# Fitting a nanobody to a helical face of a DUF3293 protein

How does a binder hold a surface where greasy side chains lie among charged ones? That is the problem posed by this largely helical site on a DUF3293 domain-containing protein from Enterovibrio, where leucines and phenylalanines share space with arginines and a glutamate. Our binder is a nanobody, numbered sequentially along its chain rather than by an antibody scheme. Every structure and every effect on binding here comes from computation, not experiment.

The target: MLQFEQAYLSTIYRVYSPSFEVDIRIKQHNKALVTLCEDNGIDTWAVITGFNPHSQEADDEFNLDANQTLGRELTRLGFKHLSAEGVPADDSWQPEASFFVFNISLPQAASLGRTFRQNAIVVGDQSGFSELVWLR

The starting nanobody: QVQLVESGGALVQPGGSLRLSCAASGFTITDAILRWYRQAPGKEREWVAGMLGGEDVTSYEDSVKGRFTISRDDARNTVYLQMNSLKPEDTAVYYCNVFTGREYWGQGTQVTVSS

In silico complex, binder last:
Amino acid sequence: MLQFEQAYLSTIYRVYSPSFEVDIRIKQHNKALVTLCEDNGIDTWAVITGFNPHSQEADDEFNLDANQTLGRELTRLGFKHLSAEGVPADDSWQPEASFFVFNISLPQAASLGRTFRQNAIVVGDQSGFSELVWLR
Amino acid sequence: QVQLVESGGALVQPGGSLRLSCAASGFTITDAILRWYRQAPGKEREWVAGMLGGEDVTSYEDSVKGRFTISRDDARNTVYLQMNSLKPEDTAVYYCNVFTGREYWGQGTQVTVSS
């Protein structure tokens, strides 16, 4: 098993909705995620970040600028989104600021992820399950 | 190395049409956010239109909606801006802009709308 793959699979993808937090874990059913999708009319979604392209640590200024660019472009392209973070399973790593993006298709999300040089994105539908999709 | 080369700027009458092209090299436009900006004399550069490379998701500044269309030709690795119903206030230098890991700019092409 690749070291990066295991880190991605163990990461908690925390979504900050106005009413509650949703902690998404890959391939695990999440009732709060089902509720989030129902309340917001979400069919498909993705978690995408601009942080640390190619899973290589970048400085704070670059990461913040890349993520601000991602947020601005999501707004311009008409995708509603919530703030999110990739939170490591242990406390050894800093959370990566991300976006939970409403009603984005897998091809659209993959295109954004590749644009921001990401190795993977997290995707799902209204079922409460999520998948890790590799962009390499 | 990423390069963006715009072409198609011209003098055109009000109500006319013009198509700008931006030939890209050094990256695949399907892995990018593709944008057009413009800068009128004495004004700051402003965003005009954008699209997600590889997908048909587009957006436009309010003043150009319904008149301008951003598009791409993946086989030619080229971005276009079709400009219809041109007005004197559309007069500007038009810049191709791409975000693919980082931001890149073309040299600009002059569009002048005058009777």
């Amino acid at each position: 098993m690749l070291q990066f793959e295991q880190a991605y699979l163990s990461t908690i993808y925390r979504v900050y909705s106005p009413s509650f937090e949703v902690d998404i874990r890959i391939k695990q059913h999440n009732k709060a995620l089902v509720t989030l999708c129902e309340d917001n009319g979400i069919d498909t979604w993705a978690v995408i970040t601009g942080f640390n392209p190619h899973s290589q640590e970048a400085d704070d200024e670059f990461n913040l600028d890349a993520n601000q660019t991602l947020g601005r472009e999501l707004t311009r392209l008409g995708f509603k989104h919530l703030s999110a973070e990739g939170v490591p399973a242990d406390d050894s790593w800093q959370p990566e600021a991300s976006f939970f993006v409403f009603n984005i298709s897998l091809p659209q999300a993959a295109s954004l992820g590749r644009t921001f040089r990401q190795n993977a994105i997290v995707v799902g539908d209204q079922s409460g399950f999520s998948e890790l999709v590799w962009l390499r | 190395q990423v390069q963006l080369v715009e072409s198609g700027g011209a003098l055109v009458q009000p109500g006319g049409s013009l198509r700008l092209s931006c030939a890209a090299s050094g990256f695949t436009i399907t892995d990018a956010i593709l944008r057009w900006y413009r800068q009128a004399p004495g004004k700051e550069r402003e965003w005009v239109a954008g699209m997600l490379g590889g997908e048909d998701v587009t957006s436009y500044e309010d003043s150009v909606k319904g008149r301008f269309t951003i598009s791409r030709d993946d086989a030619r690795n080229t971005v276009y801006l079709q400009m219809n119903s041109l007005k004197p206030e559309d007069t500007a230098v038009y810049y191709c802009n791409v975000f693919t890991g980082r931001e890149y700019w073309g040299q600009g092409t002059q569009v002048t709308v005058s009777s």

Each mutant is built on, and compared with, the best design so far, which we call the parent sequence.

## 1. Leu52→Trp

We begin in CDR2 with Leu52→Trp, and predicted affinity falls sharply. The leucine rests against the target's Gln108, Ser111 and Leu112, whereas the mutant cannot be placed reliably. An indole is probably too bulky for this spot.

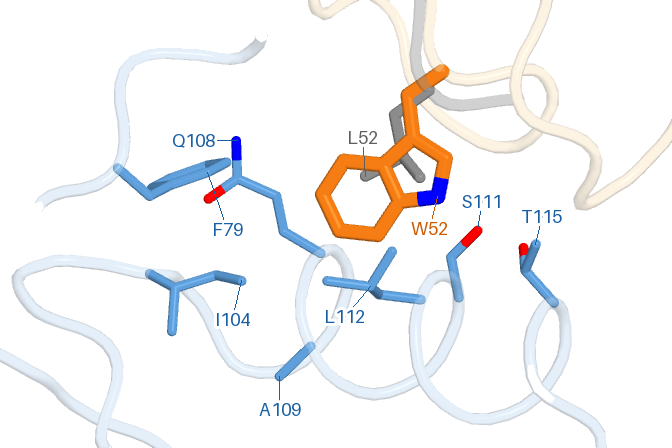
Leu52→Trp near the target's Gln108, Ser111 and Leu112, with the old side chain gray, the new one orange and target residues blue. Dashes in these pictures mark polar contacts in a single prediction; the text goes by what most predictions agree on, which may be fewer bonds.

## 2. Ile33→His + Arg35→Lys

In CDR1, Ile33→His + Arg35→Lys is predicted to be strongly deleterious. Ile33 nestles among the target's Glu73, Leu112, Thr115 and Phe116, while Arg35 forms a salt bridge with that glutamate. No dependable complex emerges. Lysine keeps the charge, so we might suspect the polar histidine in a greasy setting, but the changes are not separated.

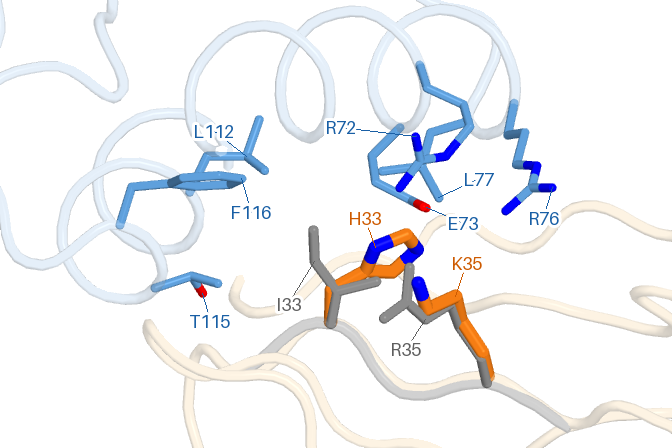
Ile33→His + Arg35→Lys, laid onto the parent's pose, with the target's Glu73, Arg76, Leu112 and Phe116.

## 3. Asp31→Thr + Glu55→Tyr

With Asp31→Thr + Glu55→Tyr, the nanobody is less likely to bind, by the model. Asp31 in CDR1 pairs with the target's Arg114, and Glu55 in CDR2 lies against its Pro107 and Gln108. The mutant's placement is uncertain. Threonine cannot make the salt bridge, though either change could be responsible.

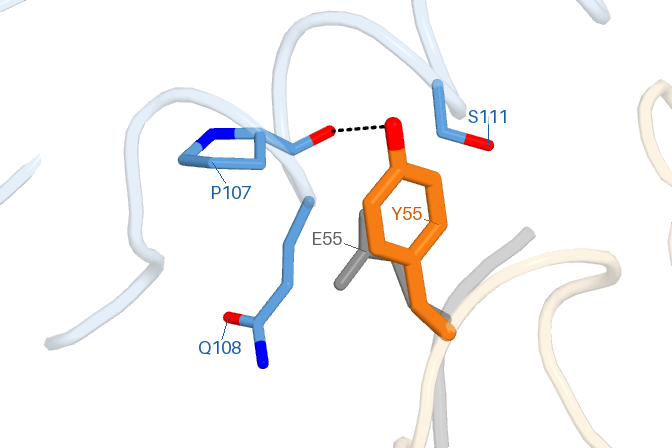
Glu55→Tyr beside the target's Pro107, Gln108 and Ser111.

## 4. Asp31→Leu

Asp31→Leu on its own lowers predicted affinity. Leucine still touches the target's Arg114, but the salt bridge disappears, as do the backbone hydrogen bonds from binder positions 31 and 32 to the target's Thr115. Together with the threonine mutant, this suggests that the negative charge matters.

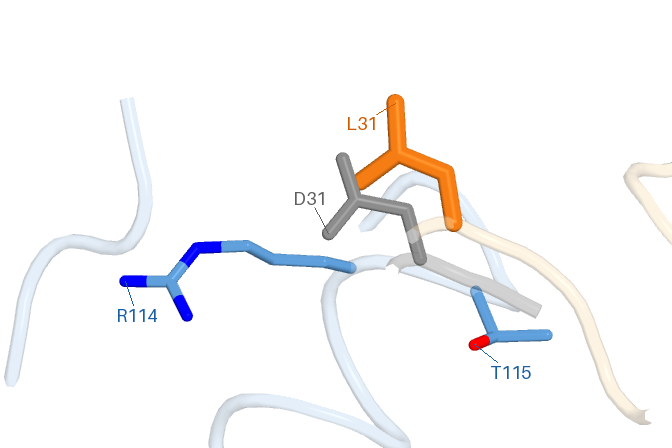
Asp31→Leu with the target's Arg114 and Thr115.

## 5. Ile33→Tyr + Leu52→Phe

Ile33→Tyr + Leu52→Phe brings a steep drop in predicted affinity. Both original side chains contact the target's Leu112, and with rings in their place the model finds no convincing arrangement. Crowding is plausible, although we cannot assign it to either ring.

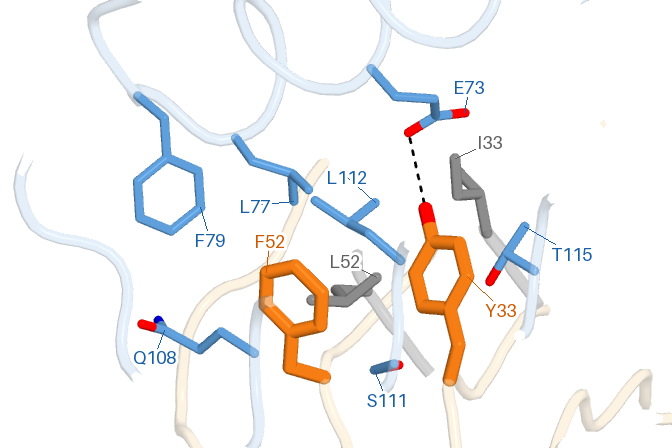
Ile33→Tyr + Leu52→Phe around the target's Glu73, Gln108, Leu112 and Thr115.

## 6. Thr30→Trp

Thr30→Trp, in CDR1, is predicted to be deleterious. Threonine only grazes the target's Ser111, and tryptophan merely brushes Ser111 and Arg114. Meanwhile, the binder's Asp31 loses its packing against that arginine. The large ring may disturb its neighbor while offering little itself.

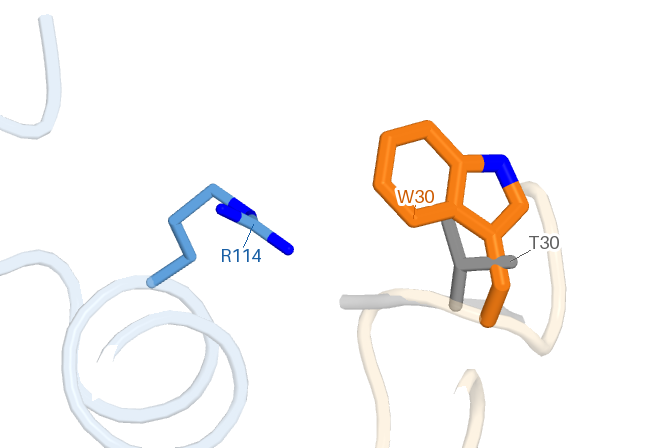
Thr30→Trp near the target's Arg114.

## 7. Arg35→Trp

Arg35→Trp is predicted to be neutral. Arginine bridges to the target's Glu73 but sits close to the like charge of its Arg76. Tryptophan instead hydrogen-bonds to Glu73 and leans on both it and the target's Thr69. Elsewhere, the binder's Ser59 gains packing while Asp31, Ala32 and Leu52 give up contacts. These exchanges apparently balance, and the parent sequence stays.

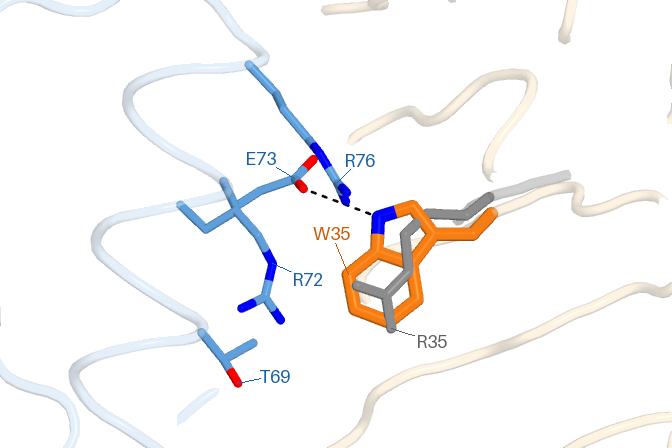
Arg35→Trp among the target's Thr69, Arg72, Glu73 and Arg76.

## 8. Phe99→Tyr

Turning to CDR3, Phe99→Tyr is predicted to be beneficial. Phenylalanine meets the target's Thr69, Thr115 and Phe116, and tyrosine keeps Thr69 and Phe116. No new hydrogen bond appears for the hydroxyl, so the contacts do not explain the gain. This mutant becomes the parent sequence.

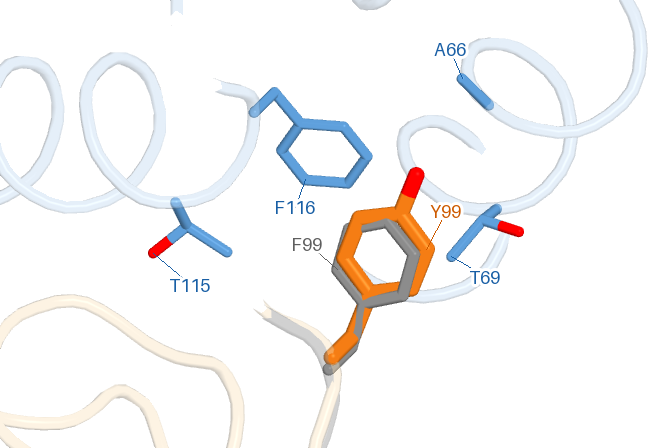
Phe99→Tyr with the target's Ala66, Thr69, Thr115 and Phe116.

## 9. Ala32→Gly + Gly101→Ala

Ala32→Gly + Gly101→Ala leaves predicted affinity about where it was. Both positions, in CDR1 and CDR3 respectively, keep their backbone hydrogen bonds to the target's Thr115, and the new methyl at 101 reaches its Arg117. Extra flexibility at 32 might offset that contact, or neither change may matter much. We keep neither from this mutant.

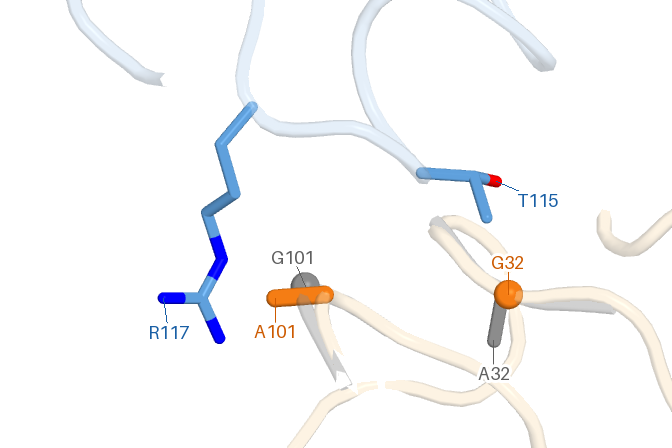
Ala32→Gly + Gly101→Ala beside the target's Thr115 and Arg117.

## 10. Asp56→Asn + Gly101→Ala

With Asp56→Asn + Gly101→Ala, predicted affinity rises. Ala101 again preserves the backbone bond to the target's Thr115 and adds contact with its Arg117. Position 56, in CDR2, has no lasting contact as either residue, so any effect of removing its charge is presumably indirect. The credit belongs to the pair, and both changes join Tyr99 in the parent sequence.

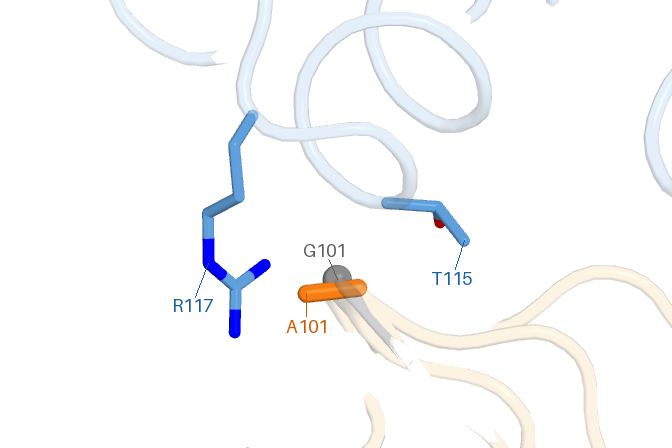
Gly101→Ala with the target's Thr115 and Arg117.

## 11. Tyr99→His

Tyr99→His makes the nanobody far less likely to bind, by the model. Tyrosine lies against the target's Thr69 and Phe116, while the histidine mutant has no trustworthy placement. A smaller, more polar ring probably covers this patch less well than tyrosine or phenylalanine.

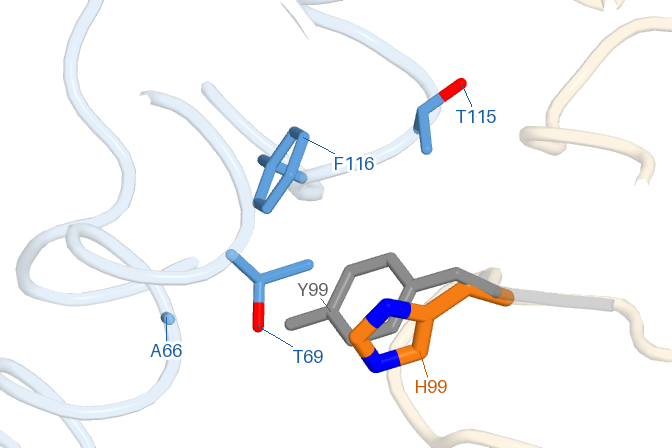
Tyr99→His, laid onto the parent's pose, with the target's Thr69, Thr115 and Phe116.

## 12. Ala32→His

For Ala32→His, the predicted loss of affinity is large. Alanine bonds to the target's Thr115 through its backbone, as glycine does, but histidine leaves the binding arrangement unresolved. Such a close approach may allow only a small side chain.

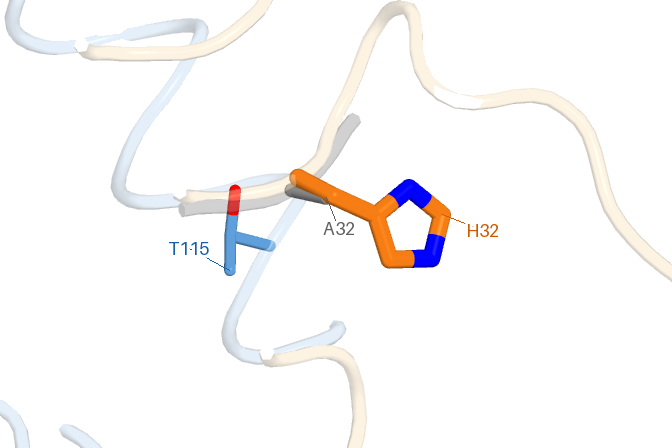
Ala32→His next to the target's Thr115.

## 13. Thr30→Ser + Tyr99→Phe

Thr30→Ser + Tyr99→Phe comes out neutral in the prediction. Serine, like threonine, skims the target's Ser111 and Arg114. Phenylalanine regains contact with its Thr115, while the binder's Gly53 loses a backbone hydrogen bond to Ser111. Tyrosine's earlier advantage may therefore depend on context, or be masked by the serine. The parent sequence is retained.

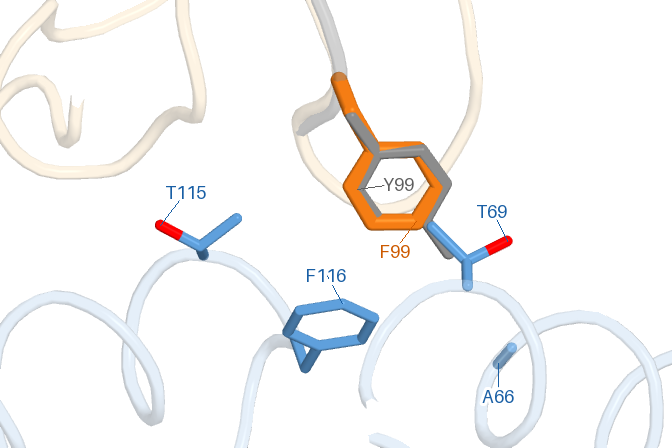
Tyr99→Phe with the target's Thr69, Thr115 and Phe116.

## 14. Thr28→Ser

Thr28→Ser makes no appreciable difference to predicted affinity. Neither residue at this CDR1 position holds a steady contact with the target, so the missing methyl likely has little to affect. Threonine stays.

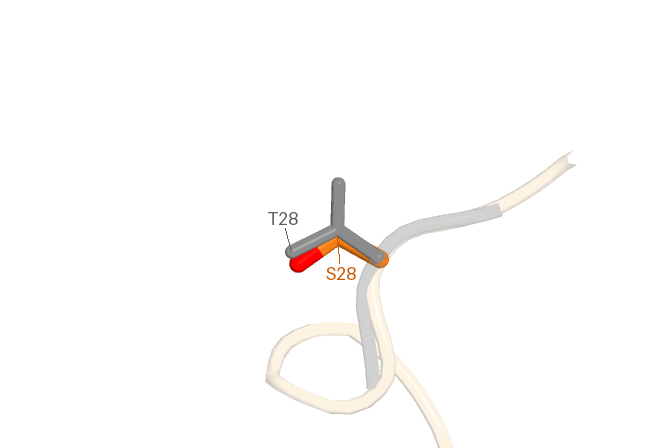
Thr28→Ser, with no target residue close enough to be drawn.

## 15. Gly50→Gln + Leu52→Met

In CDR2, Gly50→Gln + Leu52→Met is predicted to be severely deleterious. Gly50 has no persistent target contact, whereas Leu52 lies along the target's Gln108, Ser111 and Leu112. The model cannot settle on a complex. Glutamine may need room that glycine does not, or methionine may lack leucine's branched fit.

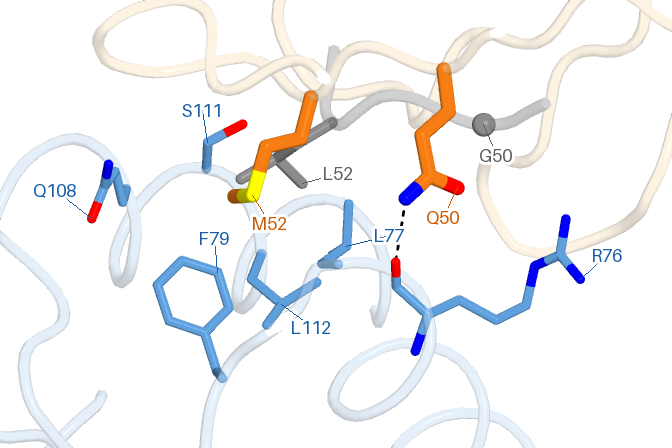
Gly50→Gln + Leu52→Met near the target's Arg76, Leu77, Gln108 and Leu112.

## 16. Ile33→Pro

Predicted affinity plunges with Ile33→Pro, and the mutant has no reliable binding geometry. Proline lacks isoleucine's reach toward the target's Leu112 and Phe116, and it constrains the backbone. With the histidine and tyrosine mutants, this points to a need for isoleucine's shape, though only proline is tested alone.

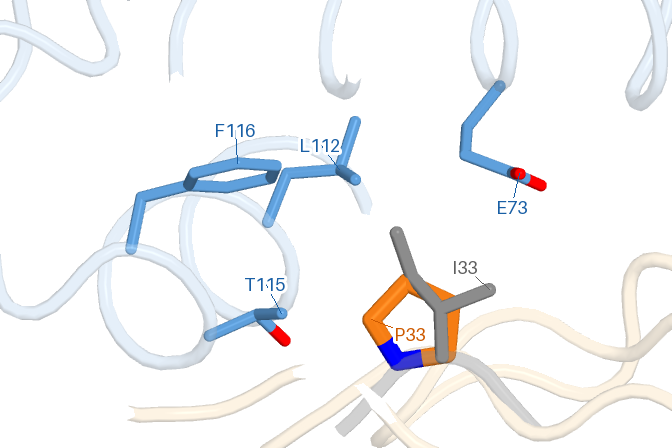
Ile33→Pro, laid onto the parent's pose, with the target's Glu73, Leu112, Thr115 and Phe116.

## 17. Ser59→Tyr

Ser59→Tyr, in CDR2, is much less likely to bind, by the model. Serine hydrogen-bonds to the backbone of the target's Arg76, and tyrosine trades that bond for packing against Arg76 and Leu77. The binder's Leu52 picks up the target's Leu77 but loses Ser111, Ile33 loses the target's Leu112, and Ala32 loses its bond to Thr115. The ring seems to push the wider interface out of register.

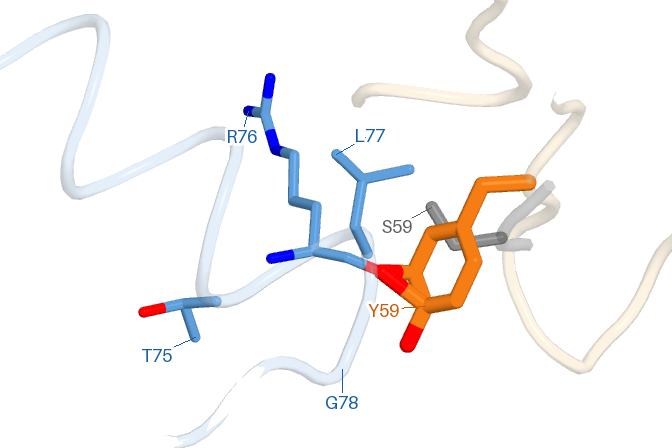
Ser59→Tyr beside the target's Thr75, Arg76, Leu77 and Gly78.

## What this target wants

The best design is mutant 10, carrying Asp56→Asn + Phe99→Tyr + Gly101→Ala. Its predicted affinity is far above that of the start, although the modelled interface is only moderately confident.

Its sequence: QVQLVESGGALVQPGGSLRLSCAASGFTITDAILRWYRQAPGKEREWVAGMLGGENVTSYEDSVKGRFTISRDDARNTVYLQMNSLKPEDTAVYYCNVYTAREYWGQGTQVTVSS

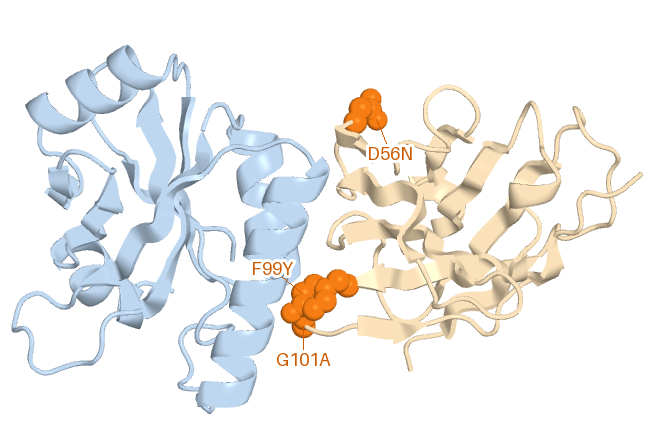
The final complex, with the target pale blue, the binder pale orange and the side chains that differ from the start as orange spheres.

The predictions favor a snug hydrophobic center, with the binder's branched Ile33 and Leu52 around the target's Leu112. Beside them they favor tyrosine, or in some contexts phenylalanine, at 99 against the target's Thr69 and Phe116.

Around that center, they favor an acidic residue at 31 facing the target's Arg114 and a small hydrogen-bonding serine at 59 for the backbone of its Arg76. Small residues suit 32 and 101, whose backbones meet the target's Thr115, with Ala101 favored in combination with Asn56. Position 35 can engage the target's Glu73 through either arginine or tryptophan.

By these predictions, the things to avoid are bulky rings at 30, 32, 52 and 59, proline at 33, histidine at 99 and loss of the charge at 31.